The starting design is a 70-residue minibinder that rests against its target, a gammaproteobacterial homolog of the tellurite resistance protein TehB, through helix 1, the following loop and helix 4.

Target sequence: MSVTHASTVTPAALITEFAWPNSCFDGLKVLDLACGSGRNGLWFLAQGAEVTFIDRDLSAMSHMEHINAHKYQWDLEAEAAPSLPIEQYDIVLVFNYLHRPLWPQIISAVKATGVIVYETFTAQQAQIGRPRNPDFLLTENELKSVFANWQSLHYFEGQLCDPQSTSISYKAQLIARKPKT

Starting binder sequence: NKREKRVEELADEIMRIYSEGGFPPKTVRLMGKYFEKAAKKYEDDFLENISDDELGEAAHQALISVISNQ

A model of the two together, with the target as the first chain:
Amino acid sequence: MSVTHASTVTPAALITEFAWPNSCFDGLKVLDLACGSGRNGLWFLAQGAEVTFIDRDLSAMSHMEHINAHKYQWDLEAEAAPSLPIEQYDIVLVFNYLHRPLWPQIISAVKATGVIVYETFTAQQAQIGRPRNPDFLLTENELKSVFANWQSLHYFEGQLCDPQSTSISYKAQLIARKPKT
Amino acid sequence: NKREKRVEELADEIMRIYSEGGFPPKTVRLMGKYFEKAAKKYEDDFLENISDDELGEAAHQALISVISNQ
């Protein structure tokens, strides 16, 4: 009856359930960082945003072409990786991706008053599945602390259950607005 | 008849999922149409036994097609 595994290619509930003040996203610039299938950036693109998709493997999006879509196959962890542009994005999306050395660039890429949407695994996840490497797992309150000077619009840390697949994960979720300065 | 009914059920399920995600109504209707066209390529046994992962991938490809043709 329902498609329980569609959640791997459909937009995250954190995005679709958030009370965005926008009636559409025309004229807004969105970065879908480590975008995978592009499931989240595509949600914004379909609603008028200009979306940049960055991933080391863009094969899931290889035949997607749109005037407002910009695709870059970059390994952001490589020494030769291009830097993220400064203060360019109204919304930055980071899902299921953690590379702490990149945090200064991610922060810098968000415009003043822009928003970050960040969801990824916490340490408890290692007890039930992947990822298990601590380098890919947030510690308790870490995401909250990194963005402590931003205006918190949403924060959750703990167990999540996908209502469609009923699978369990342990994640932190943050939506925060960058201060004007 | 049985095949056509099954294809319509799958297309409706795709459309329901993306309607609940807040996609523009025109986008959702076109996803259904692209899926119905693509389903002609598949044998009846495949459509009857399509896994949730396969349906999810089909939905994703429908979305990509709609966006690329805008």
């Amino acid at each position: 009856m329902s498609v329980t595994h569609a959640s791997t290619v459909t937009p995250a509930a954190l995005i679709t359930e958030f009370a965005w003040p926008n009636s559409c996203f025309d004229g807004l610039k969105v970065l879908d960082l480590a975008c995978g299938s592009g499931r989240n950036g595509l949600w914004f693109l379909a609603q008028g945003a200009e979306v940049t998709f960055i991933d080391r493997d863009l094969s899931a999006m290889s035949h997607m072409e749109h005037i407002n879509a910009h695709k870059y196959q970059w390994d952001l962890e490589a020494e030769a990786a291009p830097s993220l542009p400064i203060e360019q994005y109204d919304i930055v999306l980071v899902f299921n991706y953690l590379h702490r050395p990149l945090w200064p660039q991610i922060i810098s890429a968000v415009k003043a008053t822009g928003v970050i949407v960040y969801e990824t695994f916490t340490a408890q996840q290692a007890q039930i599945g992947r990822p298990r490497n601590p380098d890919f797992l947030l510690t308790e309150n870490e995401l909250k602390s990194v963005f402590a000077n931003w205006q918190s619009l949403h924060y959750f840390e703990g167990q999540l259950c996908d209502p469609q697949s009923t699978s369990i994960s342990y994640k932190a979720q943050l939506i925060a607005r960058k201060p004007k300065t | 008849n049985k095949r056509e009914k099954r294809v319509e059920e799958l297309a409706d399920e795709i459309m329901r999922i993306y309607s609940e995600g807040g996609f523009p109504p025109k986008t959702v209707r076109l996803m259904g149409k692209y899926f119905e066209k693509a389903a002609k390529k598949y044998e009846d046994d495949f459509l009857e036994n399509i896994s949730d992962d396969e349906l999810g991938e089909a939905a994703h490809q429908a979305l990509i097609s709609v966006i690329s043709n805008q």

The binder's Gly21 makes a backbone hydrogen bond to target Trp43, and its loop residues Phe23 and Pro24 cover the patch around target Ala46. Along helix 4, Leu63, Ile64 and Ile67 gather around target Leu42, while His60 and Ser68 hydrogen-bond to the target's backbone. All structures and binding outcomes here are computational estimates, and none has been measured.

Each step edits the parent, meaning the best design so far. Edits always refer to binder residues.

Problem: What does Arg16Tyr, in helix 1, do?

Solution: It is expected to enhance affinity greatly, and the variant becomes the parent. Neither side chain touches the target consistently, and binder Asp53 and Ile64 lose contact with target His5 and Leu42, respectively. The contacts do not explain the gain.

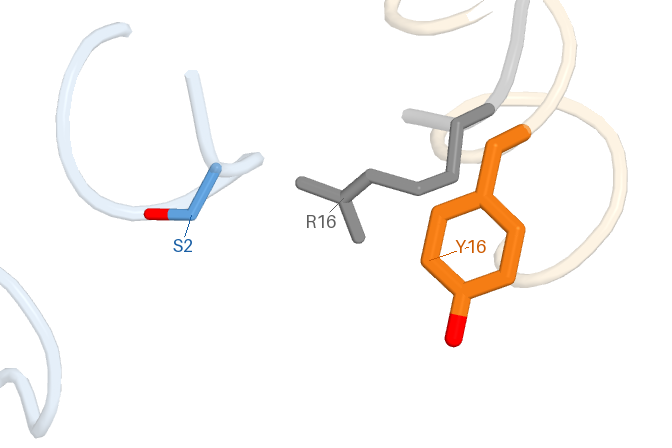
Arg16Tyr is shown near target Ser2, with the old side chain gray, the new one orange and the target blue. These views use one predicted model apiece and draw its polar contacts as dashes; some don't hold up in repeat predictions, and the text doesn't count them.

Problem: How does Ile17Val in helix 1 fare with Ser68Tyr in helix 4?

Solution: The predicted effect is strongly negative, so the parent stays. Ile17 grazes target Val3, and Ser68 hydrogen-bonds to the backbone of target Glu65, but the variant cannot be placed reliably. Tyrosine may be too long to replace serine there, although either edit could be responsible.

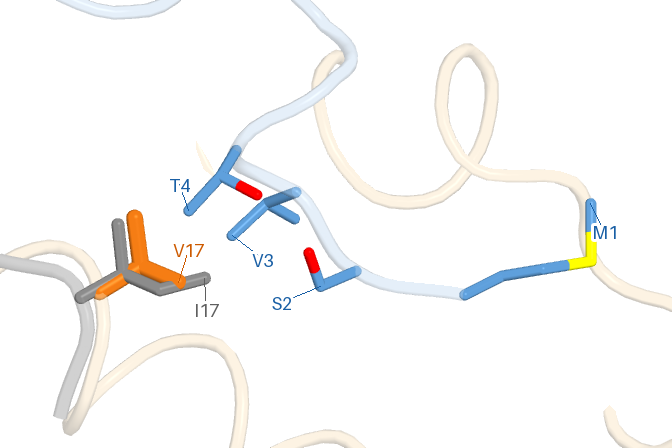
Ile17Val is shown with target Met1, Ser2, Val3 and Thr4.

Problem: What follows from Glu20Lys in helix 1 and Ile67Leu in helix 4?

Solution: The pair is predicted to be helpful and is carried forward. Ile67 touches target Leu42, Leu45, Met64 and His66, whereas leucine, branching farther from the backbone, settles against Leu42 and Ala46. Binder Leu55 also picks up target Val3. Position 20 reverses charge without a stable contact either way. A better hydrophobic fit or longer-range electrostatics could account for the gain.

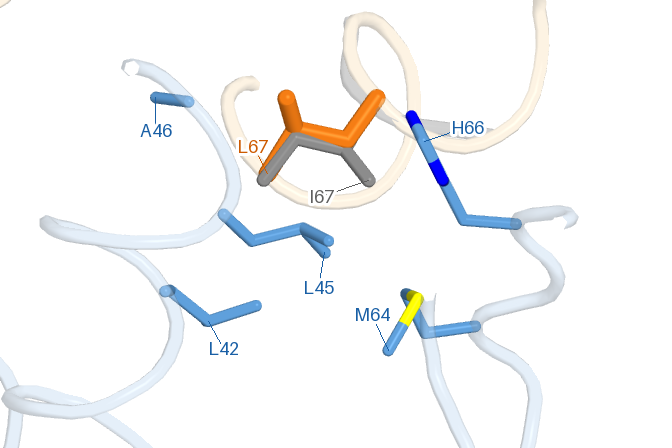
Ile67Leu is shown among target Leu42, Leu45, Ala46, Met64 and His66.

Problem: What happens when helix 4 takes Leu63Val and Ser68Ala?

Solution: The variant is far inferior by the score and is dropped. The shorter valine only brushes target Leu42, and alanine lacks the hydroxyl that bonds to the backbone of target Glu65. Binder Leu67 gains target Met64, but contacts with target Val3 and a hydrogen bond from Gln61 to target His63 disappear. Both trimmed side chains may contribute.

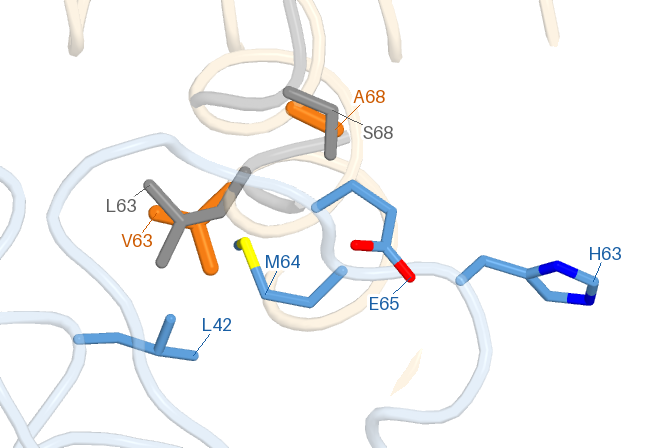
Leu63Val and Ser68Ala are shown with target Leu42, His63, Met64 and Glu65.

Problem: How do Phe23Ser in the loop and Leu55Gln in helix 4 perform?

Solution: They are expected to reduce affinity sharply and are not kept. The parent's Phe23 lies against target Pro11, Trp43 and Ala46, and its Leu55 against target Val3. The variant has no dependable binding mode, plausibly because polar side chains are poor partners for these nonpolar surfaces.

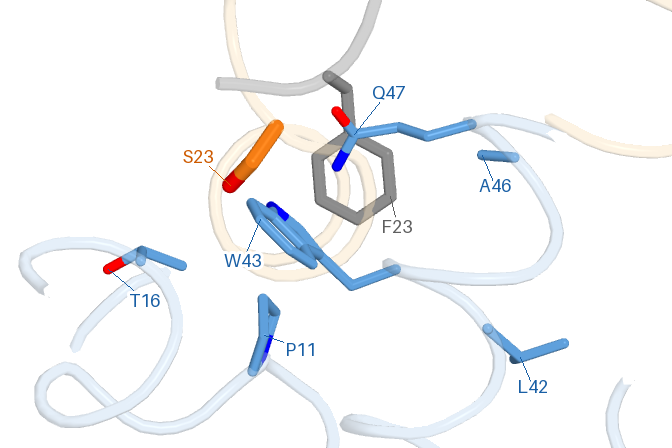
Phe23Ser is overlaid on the parent's pose near target Pro11, Trp43 and Ala46.

Problem: What is the effect of Asp52Gly and Leu67Met, at opposite ends of helix 4?

Solution: The pair is predicted to be very harmful, and the parent stands. Asp52 only skims target Met1 and Ser2, while Leu67 sits against target Leu42 and Ala46. The variant's placement is uncertain. Glycine may loosen the helix, or flexible methionine may fit less snugly than leucine.

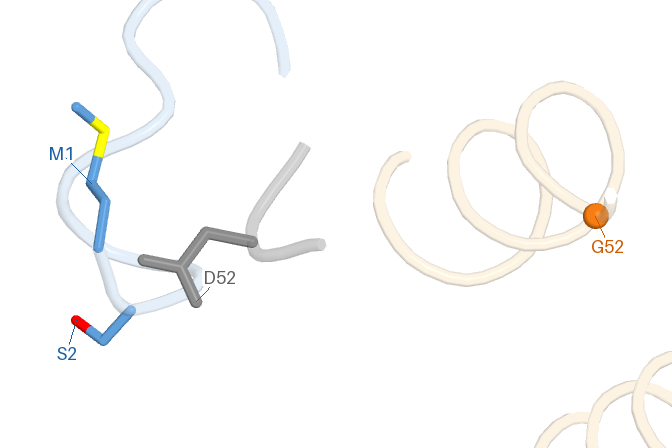
Asp52Gly is overlaid on the parent's pose beside target Met1 and Ser2.

Problem: What if Phe23Gly accompanies Leu67Ile, which restores the starting residue?

Solution: The predicted effect is large and negative, so neither is retained. Glycine removes the ring that covers target Pro11, Trp43 and Ala46, and no trustworthy complex emerges. Because Ile67 sits against target Leu42 in earlier designs, the missing ring is the likelier cause, though it is not tested alone.

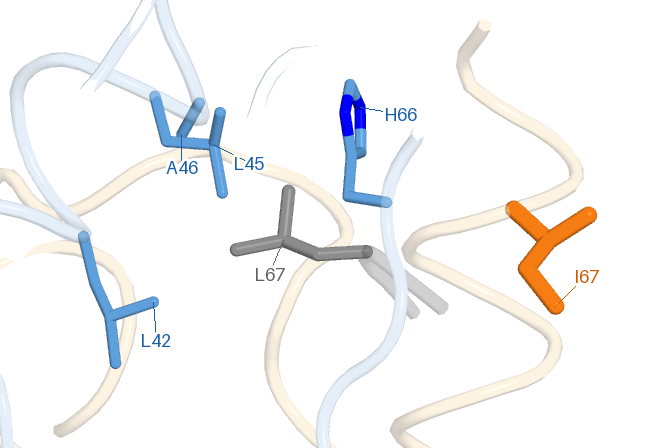
Leu67Ile is overlaid on the parent's pose with target Leu42, Leu45, Ala46 and His66.

Problem: How does Phe23Ile with Ser68His compare with the parent?

Solution: It is much inferior by the score and is set aside. Ile23 still reaches target Trp43 and Ala46 but misses Pro11. His68 keeps the bond to the backbone of target Glu65 and also leans on that residue. Binder Leu67 gains target Leu45, while Pro24, Leu55 and His60 lose their packing against target Ala46, Val3 and Val9, respectively. Hydrophobicity alone may not suffice at position 23, or the larger histidine may shift the binder.

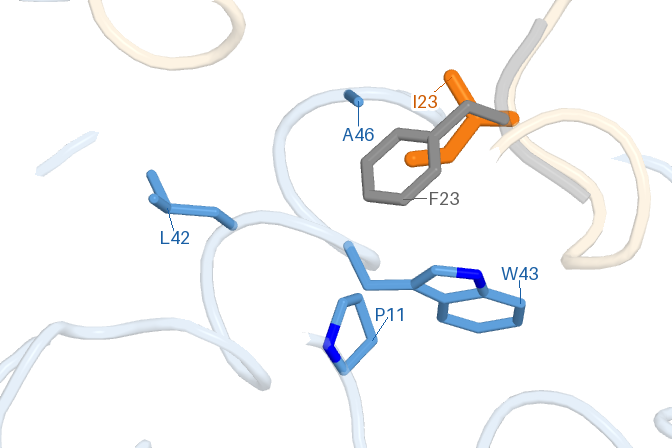
Phe23Ile is shown with target Pro11, Leu42, Trp43 and Ala46.

Problem: What do Glu13Asp and Gly21Phe, both in helix 1, bring?

Solution: Together they are expected to enhance affinity, giving a new parent. Phe21 preserves the backbone hydrogen bond to target Trp43 and lays its ring against target Thr10, Pro11 and Thr16. Position 13 merely gives up a glancing contact with target Ser2. Covering the proline ring and threonine methyl groups is a plausible source of the gain, but the edits are not separated.

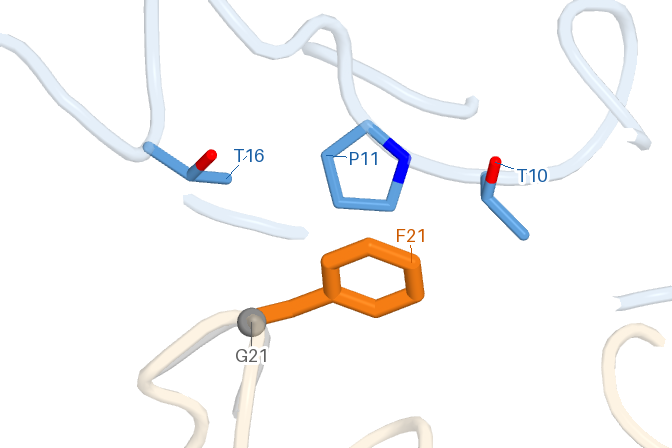
Gly21Phe is shown with target Thr10, Pro11 and Thr16.

Problem: What does the loop edit Phe23Tyr do alone?

Solution: It is predicted to be harmless, with no clear benefit, so the parent keeps Phe23. Tyrosine likewise meets target Pro11, Trp43 and Ala46. This suggests that the aromatic ring does the work and the added hydroxyl is simply tolerated.

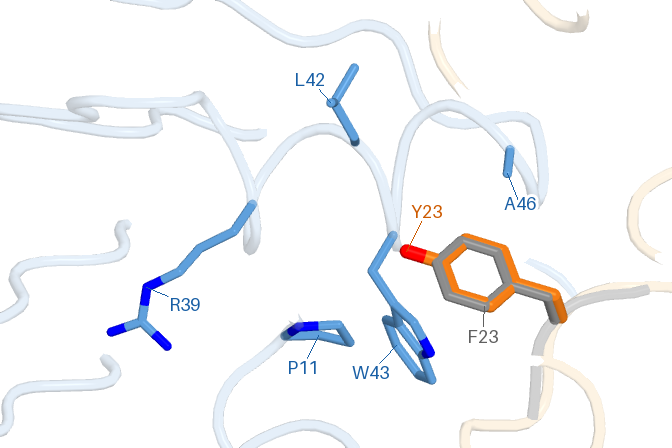
Phe23Tyr is shown among target Pro11, Arg39, Leu42, Trp43 and Ala46.

Problem: How do Phe21His in helix 1 and Leu63Phe in helix 4 fare?

Solution: They are expected to reduce affinity greatly and are discarded. In the parent, Phe21 covers target Thr10, Pro11 and Thr16, and Leu63 meets target Leu42. The variant's contacts cannot be assigned reliably. Histidine may be too polar for the first patch, or phenylalanine too bulky for the second.

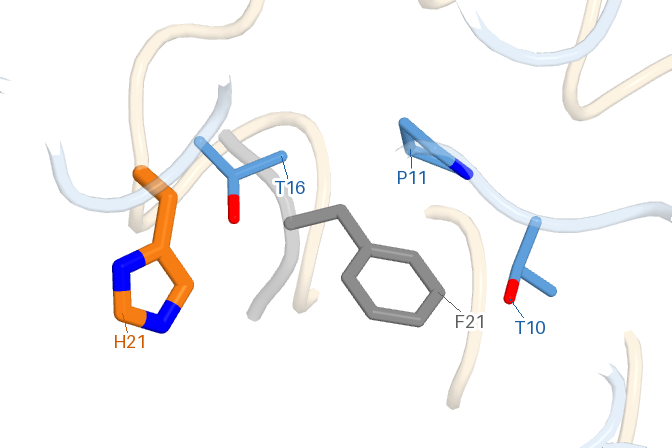
Phe21His is overlaid on the parent's pose by target Thr10, Pro11 and Thr16.

Problem: What results from Ile17Met in helix 1 with His60Gln in helix 4?

Solution: The predicted effect is strongly negative, leaving the parent unchanged. Ile17 has no persistent target contact in this parent, whereas His60 nestles against target Val9 and Ser37 and hydrogen-bonds to their backbones. The variant finds no convincing position. Glutamine can form hydrogen bonds too, but may not reproduce the ring's geometry. A cost from Met17 remains possible.

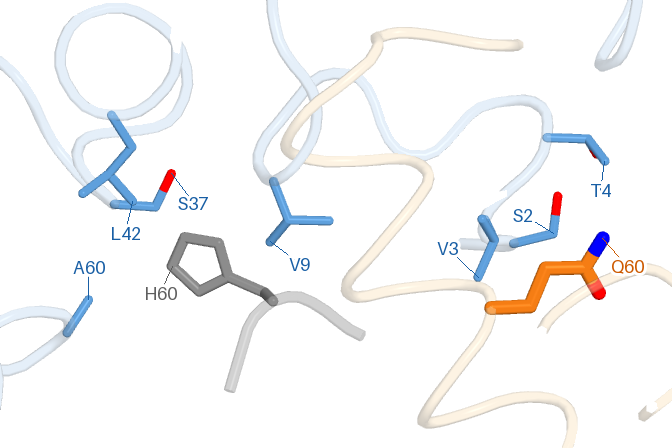
His60Gln is overlaid on the parent's pose near target Val9, Ser37, Leu42 and Ala60.

Problem: What happens when Phe23Ile is paired with Asp52Phe in helix 4?

Solution: This combination is predicted to be very harmful and is rejected. Asp52 has no lasting target contact here, while Phe23 spans target Pro11, Trp43 and Ala46. How the variant would dock is unclear. Both Ile23 variants fare badly, which fits a preference for a flat ring, although each carries another edit.

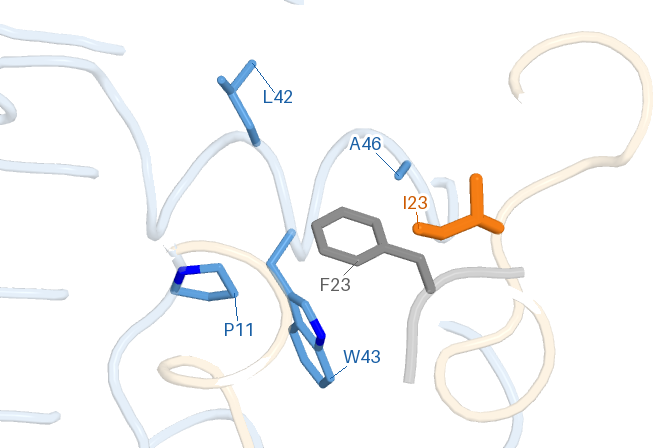
Phe23Ile is overlaid on the parent's pose with target Pro11, Leu42, Trp43 and Ala46.

Problem: What about Pro24Ile in the loop together with His60Met?

Solution: By the score the variant is far inferior, and the parent remains. Pro24 touches target Ala46 and Gln47 and probably stiffens the loop. Methionine cannot reproduce histidine's hydrogen bonds to the backbone of target Val9 and Ser37. Either loss could explain why no reliable arrangement is found.

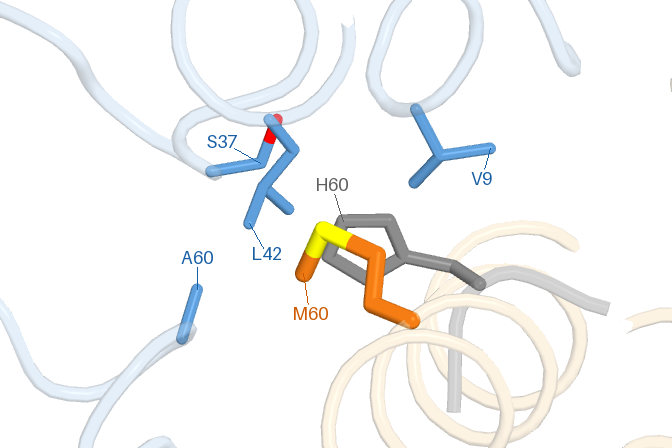
His60Met is shown with target Val9, Ser37, Leu42 and Ala60.

Problem: How does the design respond to Phe21Ala with His60Gln?

Solution: The pair is expected to reduce affinity markedly and is not adopted. Alanine is too small to replace the ring over target Thr10, Pro11 and Thr16, and glutamine again replaces the histidine beside target Val9 and Ser37. With the variant's placement unresolved, weakening at either site is an inference.

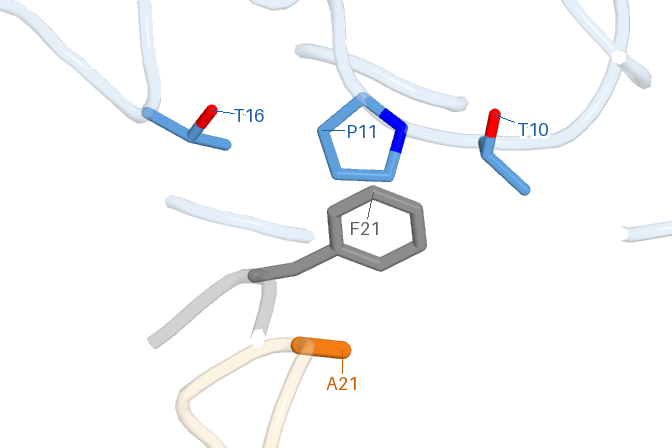
Phe21Ala is overlaid on the parent's pose near target Thr10, Pro11 and Thr16.

The best design of the series carries Glu13Asp, Arg16Tyr, Glu20Lys, Gly21Phe and Ile67Leu. It is far superior to the start by the score, and its interface is predicted with confidence.

Final binder sequence: NKREKRVEELADDIMYIYSKFGFPPKTVRLMGKYFEKAAKKYEDDFLENISDDELGEAAHQALISVLSNQ

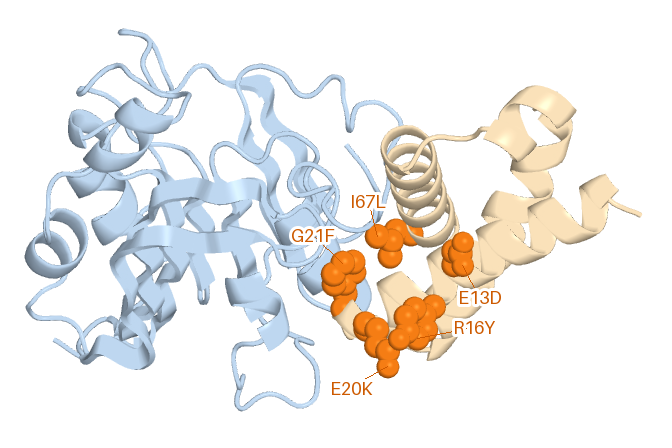
The final complex is shown with the target pale blue, the binder pale orange and the side chains that differ from the start as orange spheres.

The predictions favor a binder with aromatic rings around target Pro11. Phenylalanine at binder position 21 also covers target Thr10 and Thr16, while phenylalanine or tyrosine at 23 reaches target Trp43 and Ala46, with the binder's Pro24 alongside. Tyrosine at 16 is favored over arginine, for reasons the contacts do not reveal.

On helix 4, the favored design sets leucines at 63 and 67 against target Leu42, and Ile64 against target His63 and Met64. Polar side chains flank them: His60 bonds to the backbone of target Val9 and Ser37, Gln61 to target His63, and Ser68 to the backbone of target Glu65.

The warnings come from paired edits and so are less certain for any single position. The predictions disfavor nonaromatic residues at 23, small or polar replacements for Phe21, resizing Leu63 or Ser68, and giving up Pro24 or His60.